A nanobody against the protein component of ribonuclease P

The target is the protein component of ribonuclease P from Halieaceae, part of the enzyme that trims the leading end from precursor transfer RNAs. The binder is a nanobody of 115 residues. Structures and binding outcomes here are all computed; none was measured. Residues are numbered sequentially along each chain, not by an antibody scheme.

Target sequence: MTDSKQDSSFGRHKRLLTKSDYQHVFDNAPFKASSQSFLLLAKPSLGDTSRLGLVIAKKHIKTAVGRNRVKRQARELFRCQKEGALPLDMILLARSGAGSLDTKFIRIAITKMIEKVQTQASRNVSEHRKANASVAD

Starting nanobody sequence: EVQLVESGGGLVQAGESLRLSCAASGSLSGLYSIGWYRQPPGKQREGVAAIILGYMIYYAESVKGRFAISKANAKNTVYLQMNSLRPEDTAVYYCKVQLIRPSYWGQGTQVTVSS

In silico complex, binder last:
Amino acid sequence: MTDSKQDSSFGRHKRLLTKSDYQHVFDNAPFKASSQSFLLLAKPSLGDTSRLGLVIAKKHIKTAVGRNRVKRQARELFRCQKEGALPLDMILLARSGAGSLDTKFIRIAITKMIEKVQTQASRNVSEHRKANASVAD
Amino acid sequence: EVQLVESGGGLVQAGESLRLSCAASGSLSGLYSIGWYRQPPGKQREGVAAIILGYMIYYAESVKGRFAISKANAKNTVYLQMNSLRPEDTAVYYCKVQLIRPSYWGQGTQVTVSS
Repeated sequence: MTDSKQDSSFGRHKRLLTKSDYQHVFDNAPFKASSQSFLLLAKPSLGDTSRLGLVIAKKHIKTAVGRNRVKRQARELFRCQKEGALPLDMILLARSGAGSLDTKFIRIAITKMIEKVQTQASRNVSEHRKANASVAD
Repeated sequence: EVQLVESGGGLVQAGESLRLSCAASGSLSGLYSIGWYRQPPGKQREGVAAIILGYMIYYAESVKGRFAISKANAKNTVYLQMNSLRPEDTAVYYCKVQLIRPSYWGQGTQVTVSS
């Protein structure tokens, strides 16, 4: 995967910043993906782009180097989402063992999870459209 | 192809109310969200309120309790009721429709709140 030419600044507008931002996603997130090493929660974003929050606890990844490696990969893959991705607020949580994964496997897992929650959001649009069409009044 | 026409902006005193309207024309097949965004002077555009997946209603924290979004499905029109307006609500307000792939923006309507 090559780093693309999208506006790739990972500034404040692309991050969940406050406790309230995180709690909003934690409360009844409709889209989820998981692996042995990670959990990704996603909820529709109010903004016009997606935002990412990270929960990479010391209890799950003991070394700062390991935690920063996971954070860097997550932020990079998040920035490289395809044009036209639906705006989602996402929280990536690390589980025990995530810090010992090779970078290649970290990238594969996170990429698959991002794709999964985007697919769930797209399918939900299709299902909701059908329900609206069948409910007259 | 979707076209959006906003209306209802203007100049008001702090504490007063305004109601913005956004009339959507064209096909809304695959509607993910419809909502309101604003760009204050010299700042980046920010989300204000949206109806997502036809039922989730989100508000920015700065407007919670003061603004209310609603939709008249028969007219494909979305409203933003803005109460207890403050000078910091001064901005160009945009209507946005997000379908699965394309998004569409209105041209914007100016809201100015004087103290």

In the modelled complex, the nanobody sits against three neighboring parts of the target: the stretch P44 to D48, the pair L86 and P87, and a helix carrying N124 and V125, with H128 just beyond it. The second CDR loop supplies much of the contact. I52 and M56 pack on P44, L53 packs on N124 and V125, Y55 packs on H128, and Y58 covers H24 and P44 to L46. From the first CDR, Y32 reaches L86, P87 and V125. From the third, Q98 lies on L86 and P87, and I100 on V125. Framework residues Y37 and W105 pack on D48. Each variant below is compared with the parent sequence, the best design so far, and replaces it only if predicted to bind better.

The first variant carries L53S and Y58W, both in the second CDR. Provided these substitutions are present, the binder's hold on the target is predicted to loosen greatly. In the parent sequence, L53 packs on the target's N124 and V125, while Y58 packs on H24, P44, S45 and L46 and hydrogen-bonds to the backbone of P44. In the variant, neither new side chain is placed reliably. Serine is small and polar, so it probably covers V125 poorly, but the pair cannot be separated.

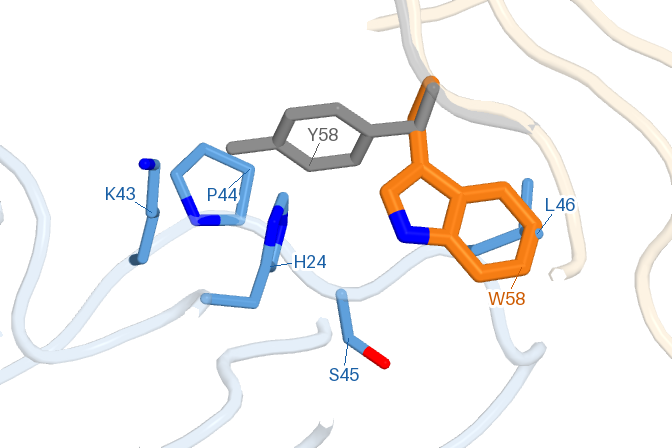
Y58W laid onto the earlier design's pose, with the old side chain gray, the new one orange, and target residues including H24, P44 and L46 blue. Only one of the repeated predictions is pictured each time, with dashes for its possible hydrogen bonds; the text counts only contacts that most of the models share.

The next variant carries L99Q and I100M in the third CDR. Engagement of the target by this variant is predicted to wane, plainly but not drastically. L99 only grazes the target's L86, whereas I100 packs on V125; the model settles on no dependable position for either replacement. Glutamine brings polarity where leucine had none, which may contribute, though the two effects are entangled.

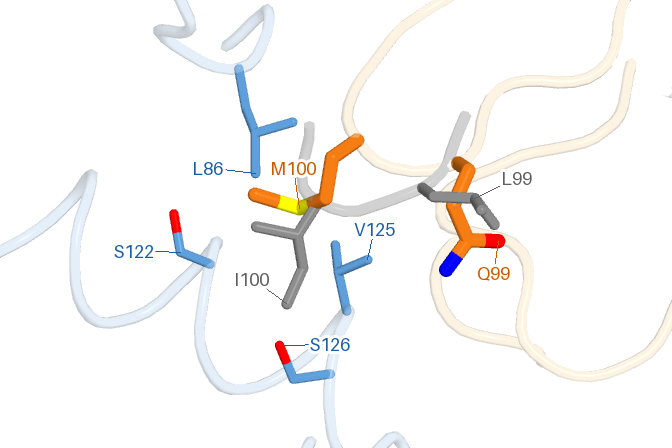
L99Q and I100M beside the target's L86, S122, V125 and S126.

L31I alters the first CDR. If it is made, binding to the target is likely to be comparable. L31 makes only a glancing contact with the target's V125, and so does I31. The backbone hydrogen bond from the binder's L53 to H128 disappears from the model, apparently at little cost. Isoleucine is as greasy as leucine and similar in size, which fits the small effect.

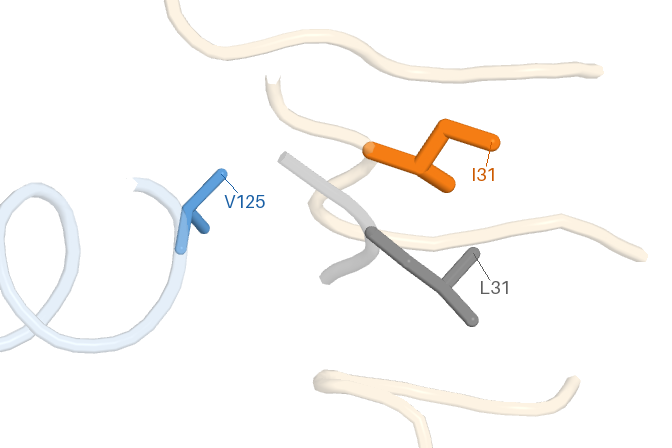
L31I near the target's V125.

L99G tests position 99 alone. Provided it is present, the binder's hold on the target is expected to loosen. Leucine's slight touch on L86 is gone, and the new residue has no side chain to replace it. So small a contact hardly explains the loss; glycine's extra backbone freedom may also unsettle the loop.

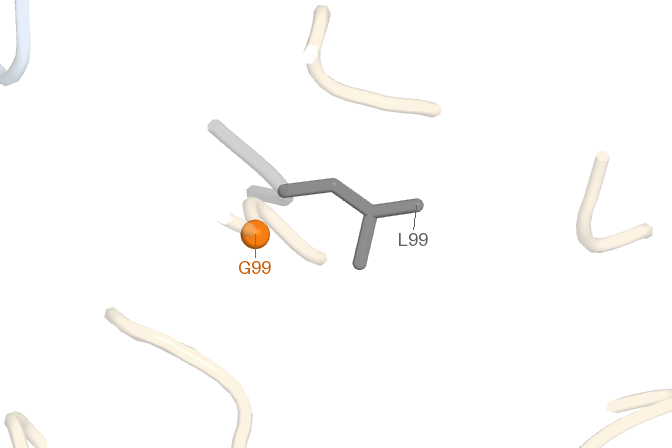
L99G, with no target residue close enough to be drawn.

Y58P returns to the second CDR. Engagement of the target by this variant is predicted to persist nearly unchanged. That is surprising from the contacts: Y58 covers H24, P44, S45 and L46 and bonds to the backbone of P44, while P58 keeps only the packing on L46. The nanobody also shifts in the model, so contacts elsewhere may compensate, but the contacts at this one position don't settle it.

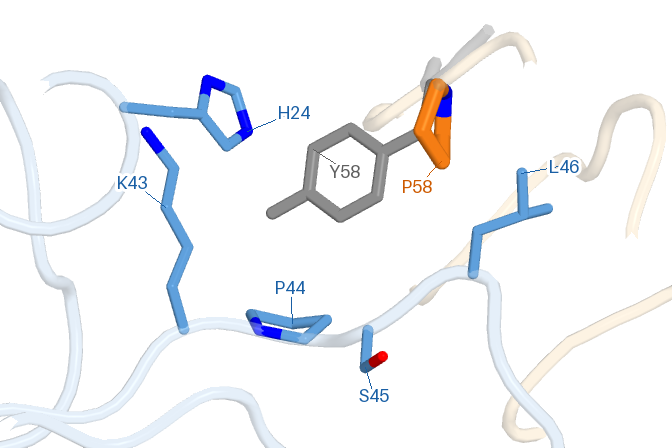
Y58P beside the target's H24, K43, P44, S45 and L46.

The following variant combines L53V in the second CDR with I100Y in the third. If both are made, binding to the target is likely to be much poorer. L53 and I100 both pack on the target's V125 in the parent sequence, and neither replacement finds a well-defined place. Valine is shorter than leucine and may not reach as far, but the share owed to each substitution is unknown.

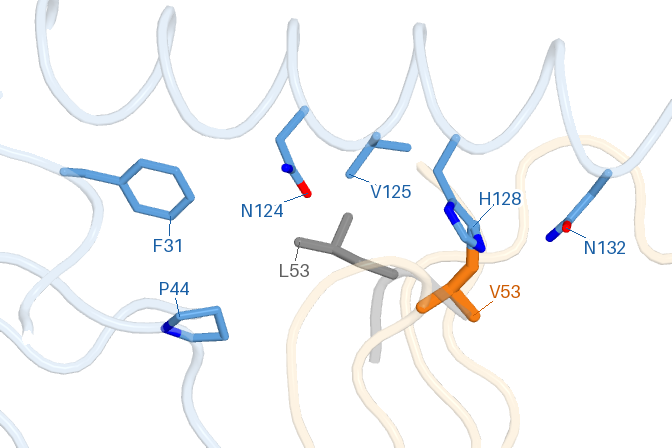
L53V near the target's F31, P44, N124, V125 and H128.

Y32S and L53Q change the first and second CDRs together. Provided they are present, the binder's hold on the target is predicted to loosen greatly. Y32 packs on the target's L86, P87 and V125 and bonds to the backbone of P87; L53 packs on N124 and V125. Neither new residue is confidently positioned. Both substitutions put a polar side chain where a larger or greasier one had covered nonpolar surface, a likely handicap.

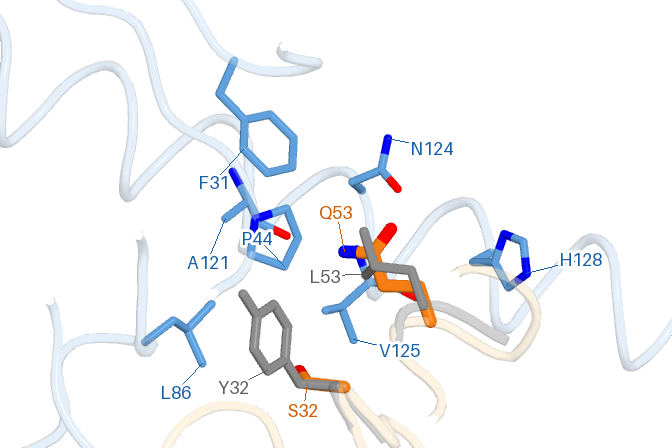
Y32S and L53Q laid onto the earlier design's pose, near the target's L86, N124, V125 and H128.

Y32F and Y55W come next. Engagement of the target by this variant is predicted to stay about the same. F32 still packs on L86, P87 and V125 and adds P44, though it gives up the tyrosine's bond to the backbone of P87. W55 loses the packing on H128 and merely brushes N132. The binder shifts, and L53 no longer bonds to H128. Retaining an aromatic ring at position 32 probably helps offset these losses.

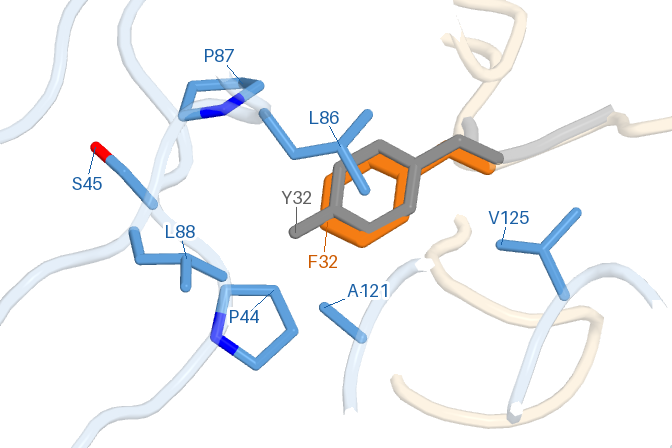
Y32F beside the target's P44, L86, P87 and V125.

A50L and Q98V fall in the second and third CDRs. If they are made, binding to the target is likely to be poorer. A50 has only a marginal contact with the target's L46, while Q98 packs on L86 and P87. The model is unsure of both replacements. Leucine is much bulkier than alanine and may crowd its surroundings, but the loss cannot be assigned to one position.

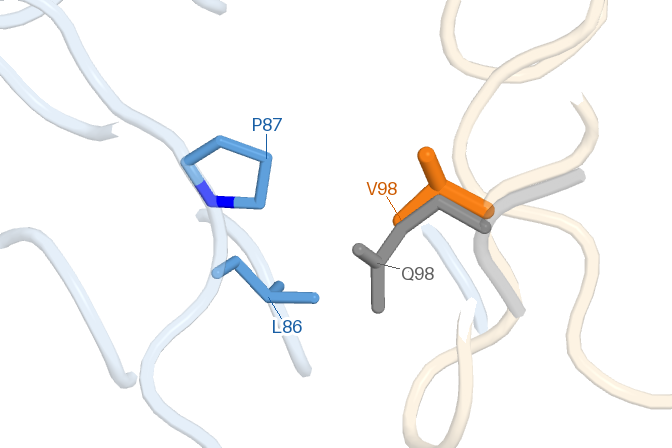
Q98V beside the target's L86 and P87.

Y59V and I100E pair the second CDR with the third. Provided they are present, the binder's hold on the target is expected to loosen. Y59 lightly touches the target's L46, and I100 packs on V125; neither contact is dependably replaced. Glutamate would set a negative charge against the nonpolar V125, a plausible reason for some of the loss.

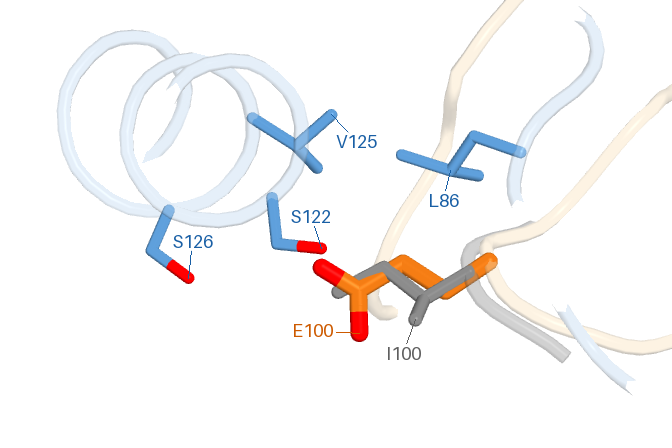
I100E near the target's L86, S122, V125 and S126.

Y58W appears again, now with Q98H. Engagement of the target by this variant is predicted to wane severely. The packing of Y58 along H24 and P44 to L46, and that of Q98 on L86 and P87, both give way to uncertain placements. Tryptophan is bulkier than tyrosine and may fit badly here, but both variants carrying it also change a second residue.

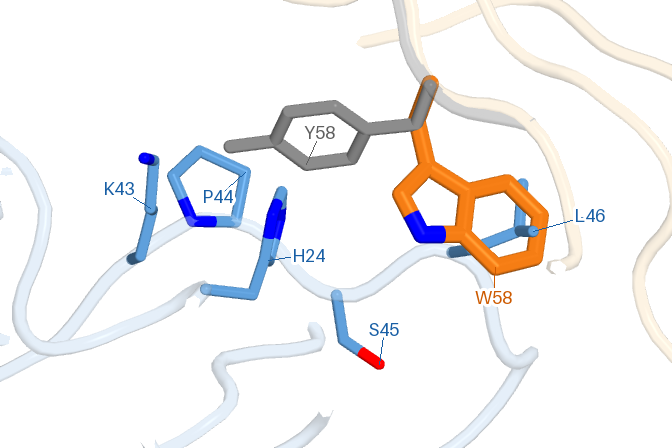
Y58W laid onto the earlier design's pose, beside the target's H24, K43, P44, S45 and L46.

L31M and Y32V are neighbors in the first CDR. If they are made, binding to the target is likely to be far poorer. L31 contributes little contact, whereas Y32 packs on L86, P87 and V125. Valine is nonpolar but lacks the aromatic ring, so it probably covers less of that surface; neither new side chain has a trustworthy position.

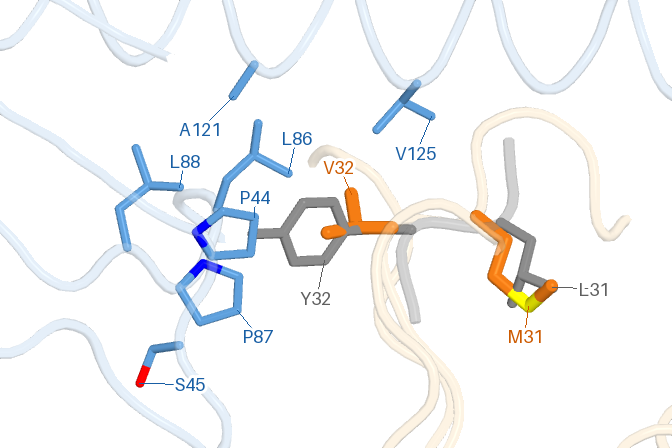
L31M and Y32V near the target's P44, L86, P87 and V125.

Y32F is now tried alone. Provided it is present, the binder's hold on the target is predicted to stay much as it was. F32 packs on L86, P87 and V125, as the tyrosine does, and also on P44, while the bond to the backbone of P87 is lost. The ring seems to matter more than the hydroxyl group.

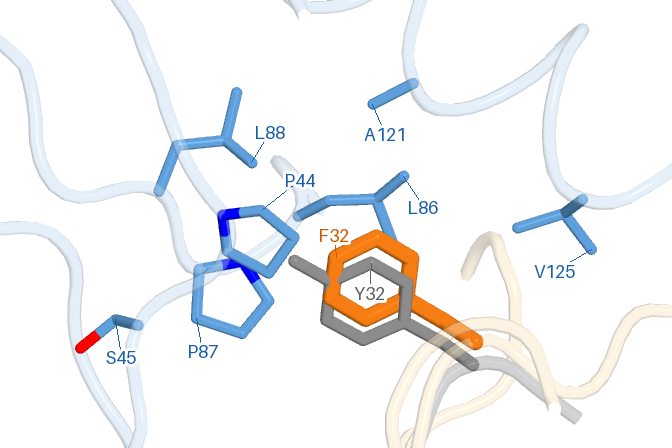
Y32F beside the target's P44, L86, P87 and V125.

Y32N and Q98H alter the first and third CDRs. Engagement of the target by this variant is predicted to wane severely. Both parent residues pack on the target's L86 and P87, and neither successor is reliably placed there. Asparagine is polar and has no ring, which likely suits this nonpolar patch poorly, though histidine may share the blame.

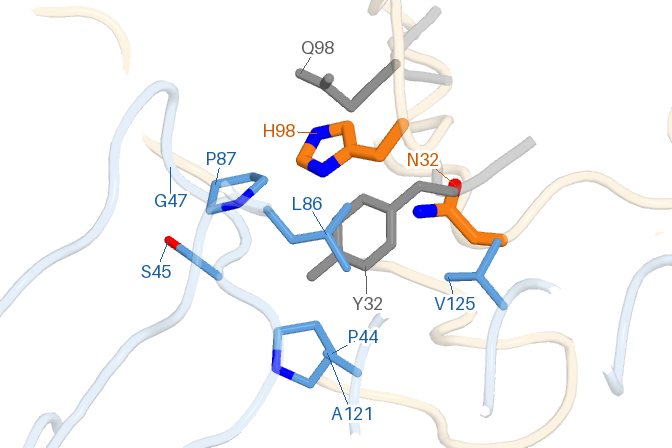
Y32N and Q98H near the target's P44, L86, P87 and V125.

L53F and Y58R both lie in the second CDR. If they are made, binding to the target is likely to be better, and the pair is carried forward into the parent sequence. F53 keeps the packing on N124 and V125 and extends it to F31 and P44. R58 retains the bond to the backbone of P44, gains a hydrogen bond to H24, and still packs on H24 and L46. The larger aromatic side chain plausibly buries more nonpolar surface, but the two contributions remain unseparated.

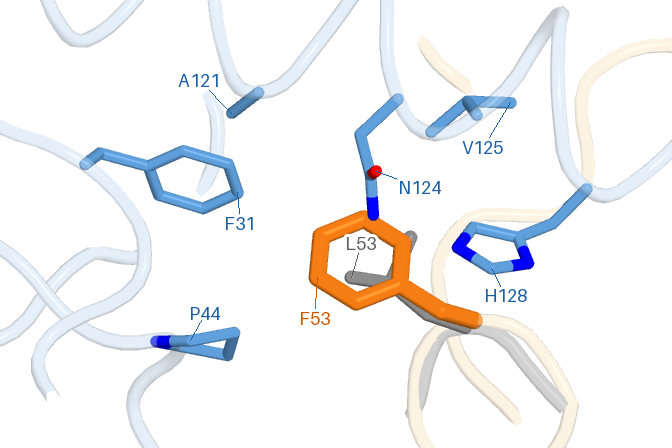
L53F among the target's F31, P44, N124, V125 and H128.

L31I returns with M56L, on the new parent sequence. Provided both are present, the binder's hold on the target is predicted to loosen. I31 grazes V125 just as leucine does, while L56 has only a faint contact with P44, where M56 packs firmly. Since L31I alone made little difference in the earlier parent, M56L is the likelier cause, perhaps because leucine is shorter than methionine.

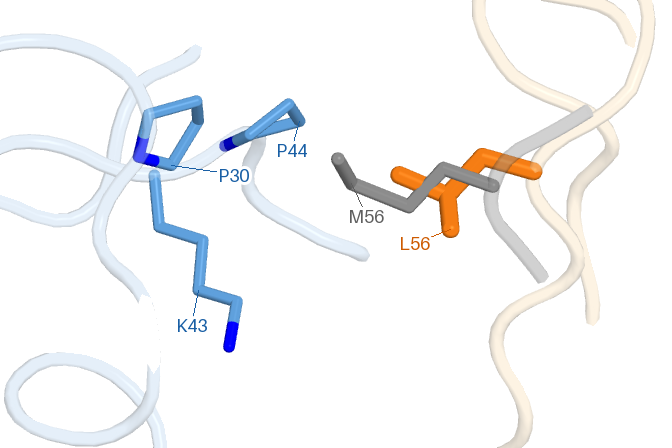
M56L beside the target's P30, K43 and P44.

S29T adds one methyl group in the first CDR. Engagement of the target by this variant is predicted to persist essentially unchanged. Neither serine nor threonine makes a steady contact with the target, so a small change here would be expected to matter little.

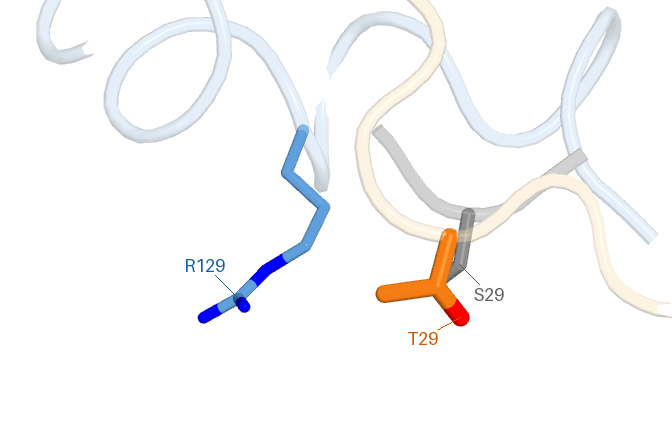
S29T, with the target's R129 nearby.

I52F is a single substitution in the second CDR. If it is made, binding to the target is likely to be much better, and it joins the parent sequence. I52 packs on the target's P44; F52 packs on both P44 and S45, and the binder's Y37 now packs on L46. The broad aromatic ring probably covers this surface more fully than isoleucine.

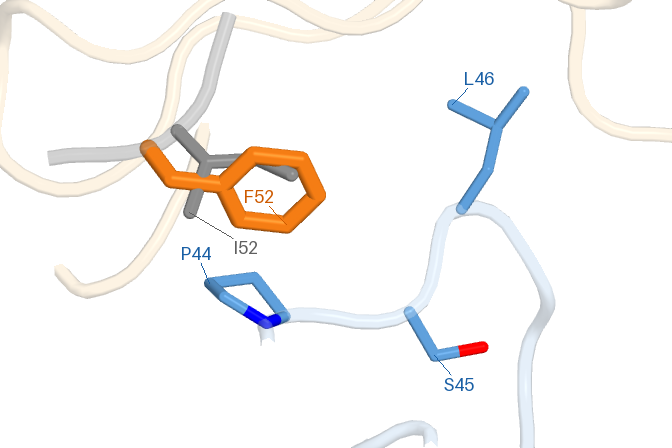
I52F beside the target's P44, S45 and L46.

The best design overall therefore combines I52F, L53F and Y58R, and is predicted to bind far better than the start, with moderate confidence in its modelled interface.

Final nanobody sequence: EVQLVESGGGLVQAGESLRLSCAASGSLSGLYSIGWYRQPPGKQREGVAAIFFGYMIRYAESVKGRFAISKANAKNTVYLQMNSLRPEDTAVYYCKVQLIRPSYWGQGTQVTVSS

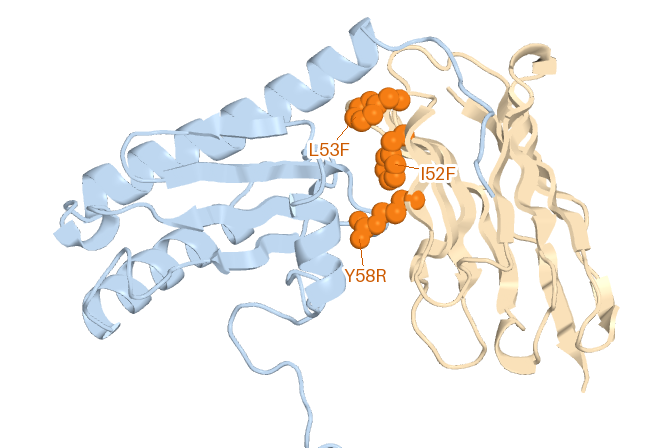
The whole final complex, target pale blue and nanobody pale orange, with the substituted side chains as orange spheres.

What the predictions favor is a binder that lays nonpolar, largely aromatic side chains over P44, V125 and the L86–P87 pair, with polar or charged groups at the edges. Position 52 gives the clearest lesson, because phenylalanine improved it alone. Position 53 appears to want a large nonpolar side chain: phenylalanine came with a gain, while serine, valine and glutamine came with large losses, always alongside another change. Position 32 wants an aromatic ring; phenylalanine serves about as well as tyrosine, and serine, valine and asparagine appeared only in much weaker variants.

Position 58 is less simple. Arginine arrived with an improvement, and in the final model it bonds to H24 and forms a salt bridge with D89, although the like-charged R51 is close. Proline was tolerated and tryptophan is best avoided, with the caveat that it was never tested alone. At 56, methionine looks preferable to leucine. At 98 and 100, glutamine and isoleucine are the safer choices, since every variant altering them fell, but none did so singly. Leucine at 99 should not become glycine. Charge can help where the target offers a partner, as K96 does with D48 in the final model; against V125, polar replacements are a poor bet.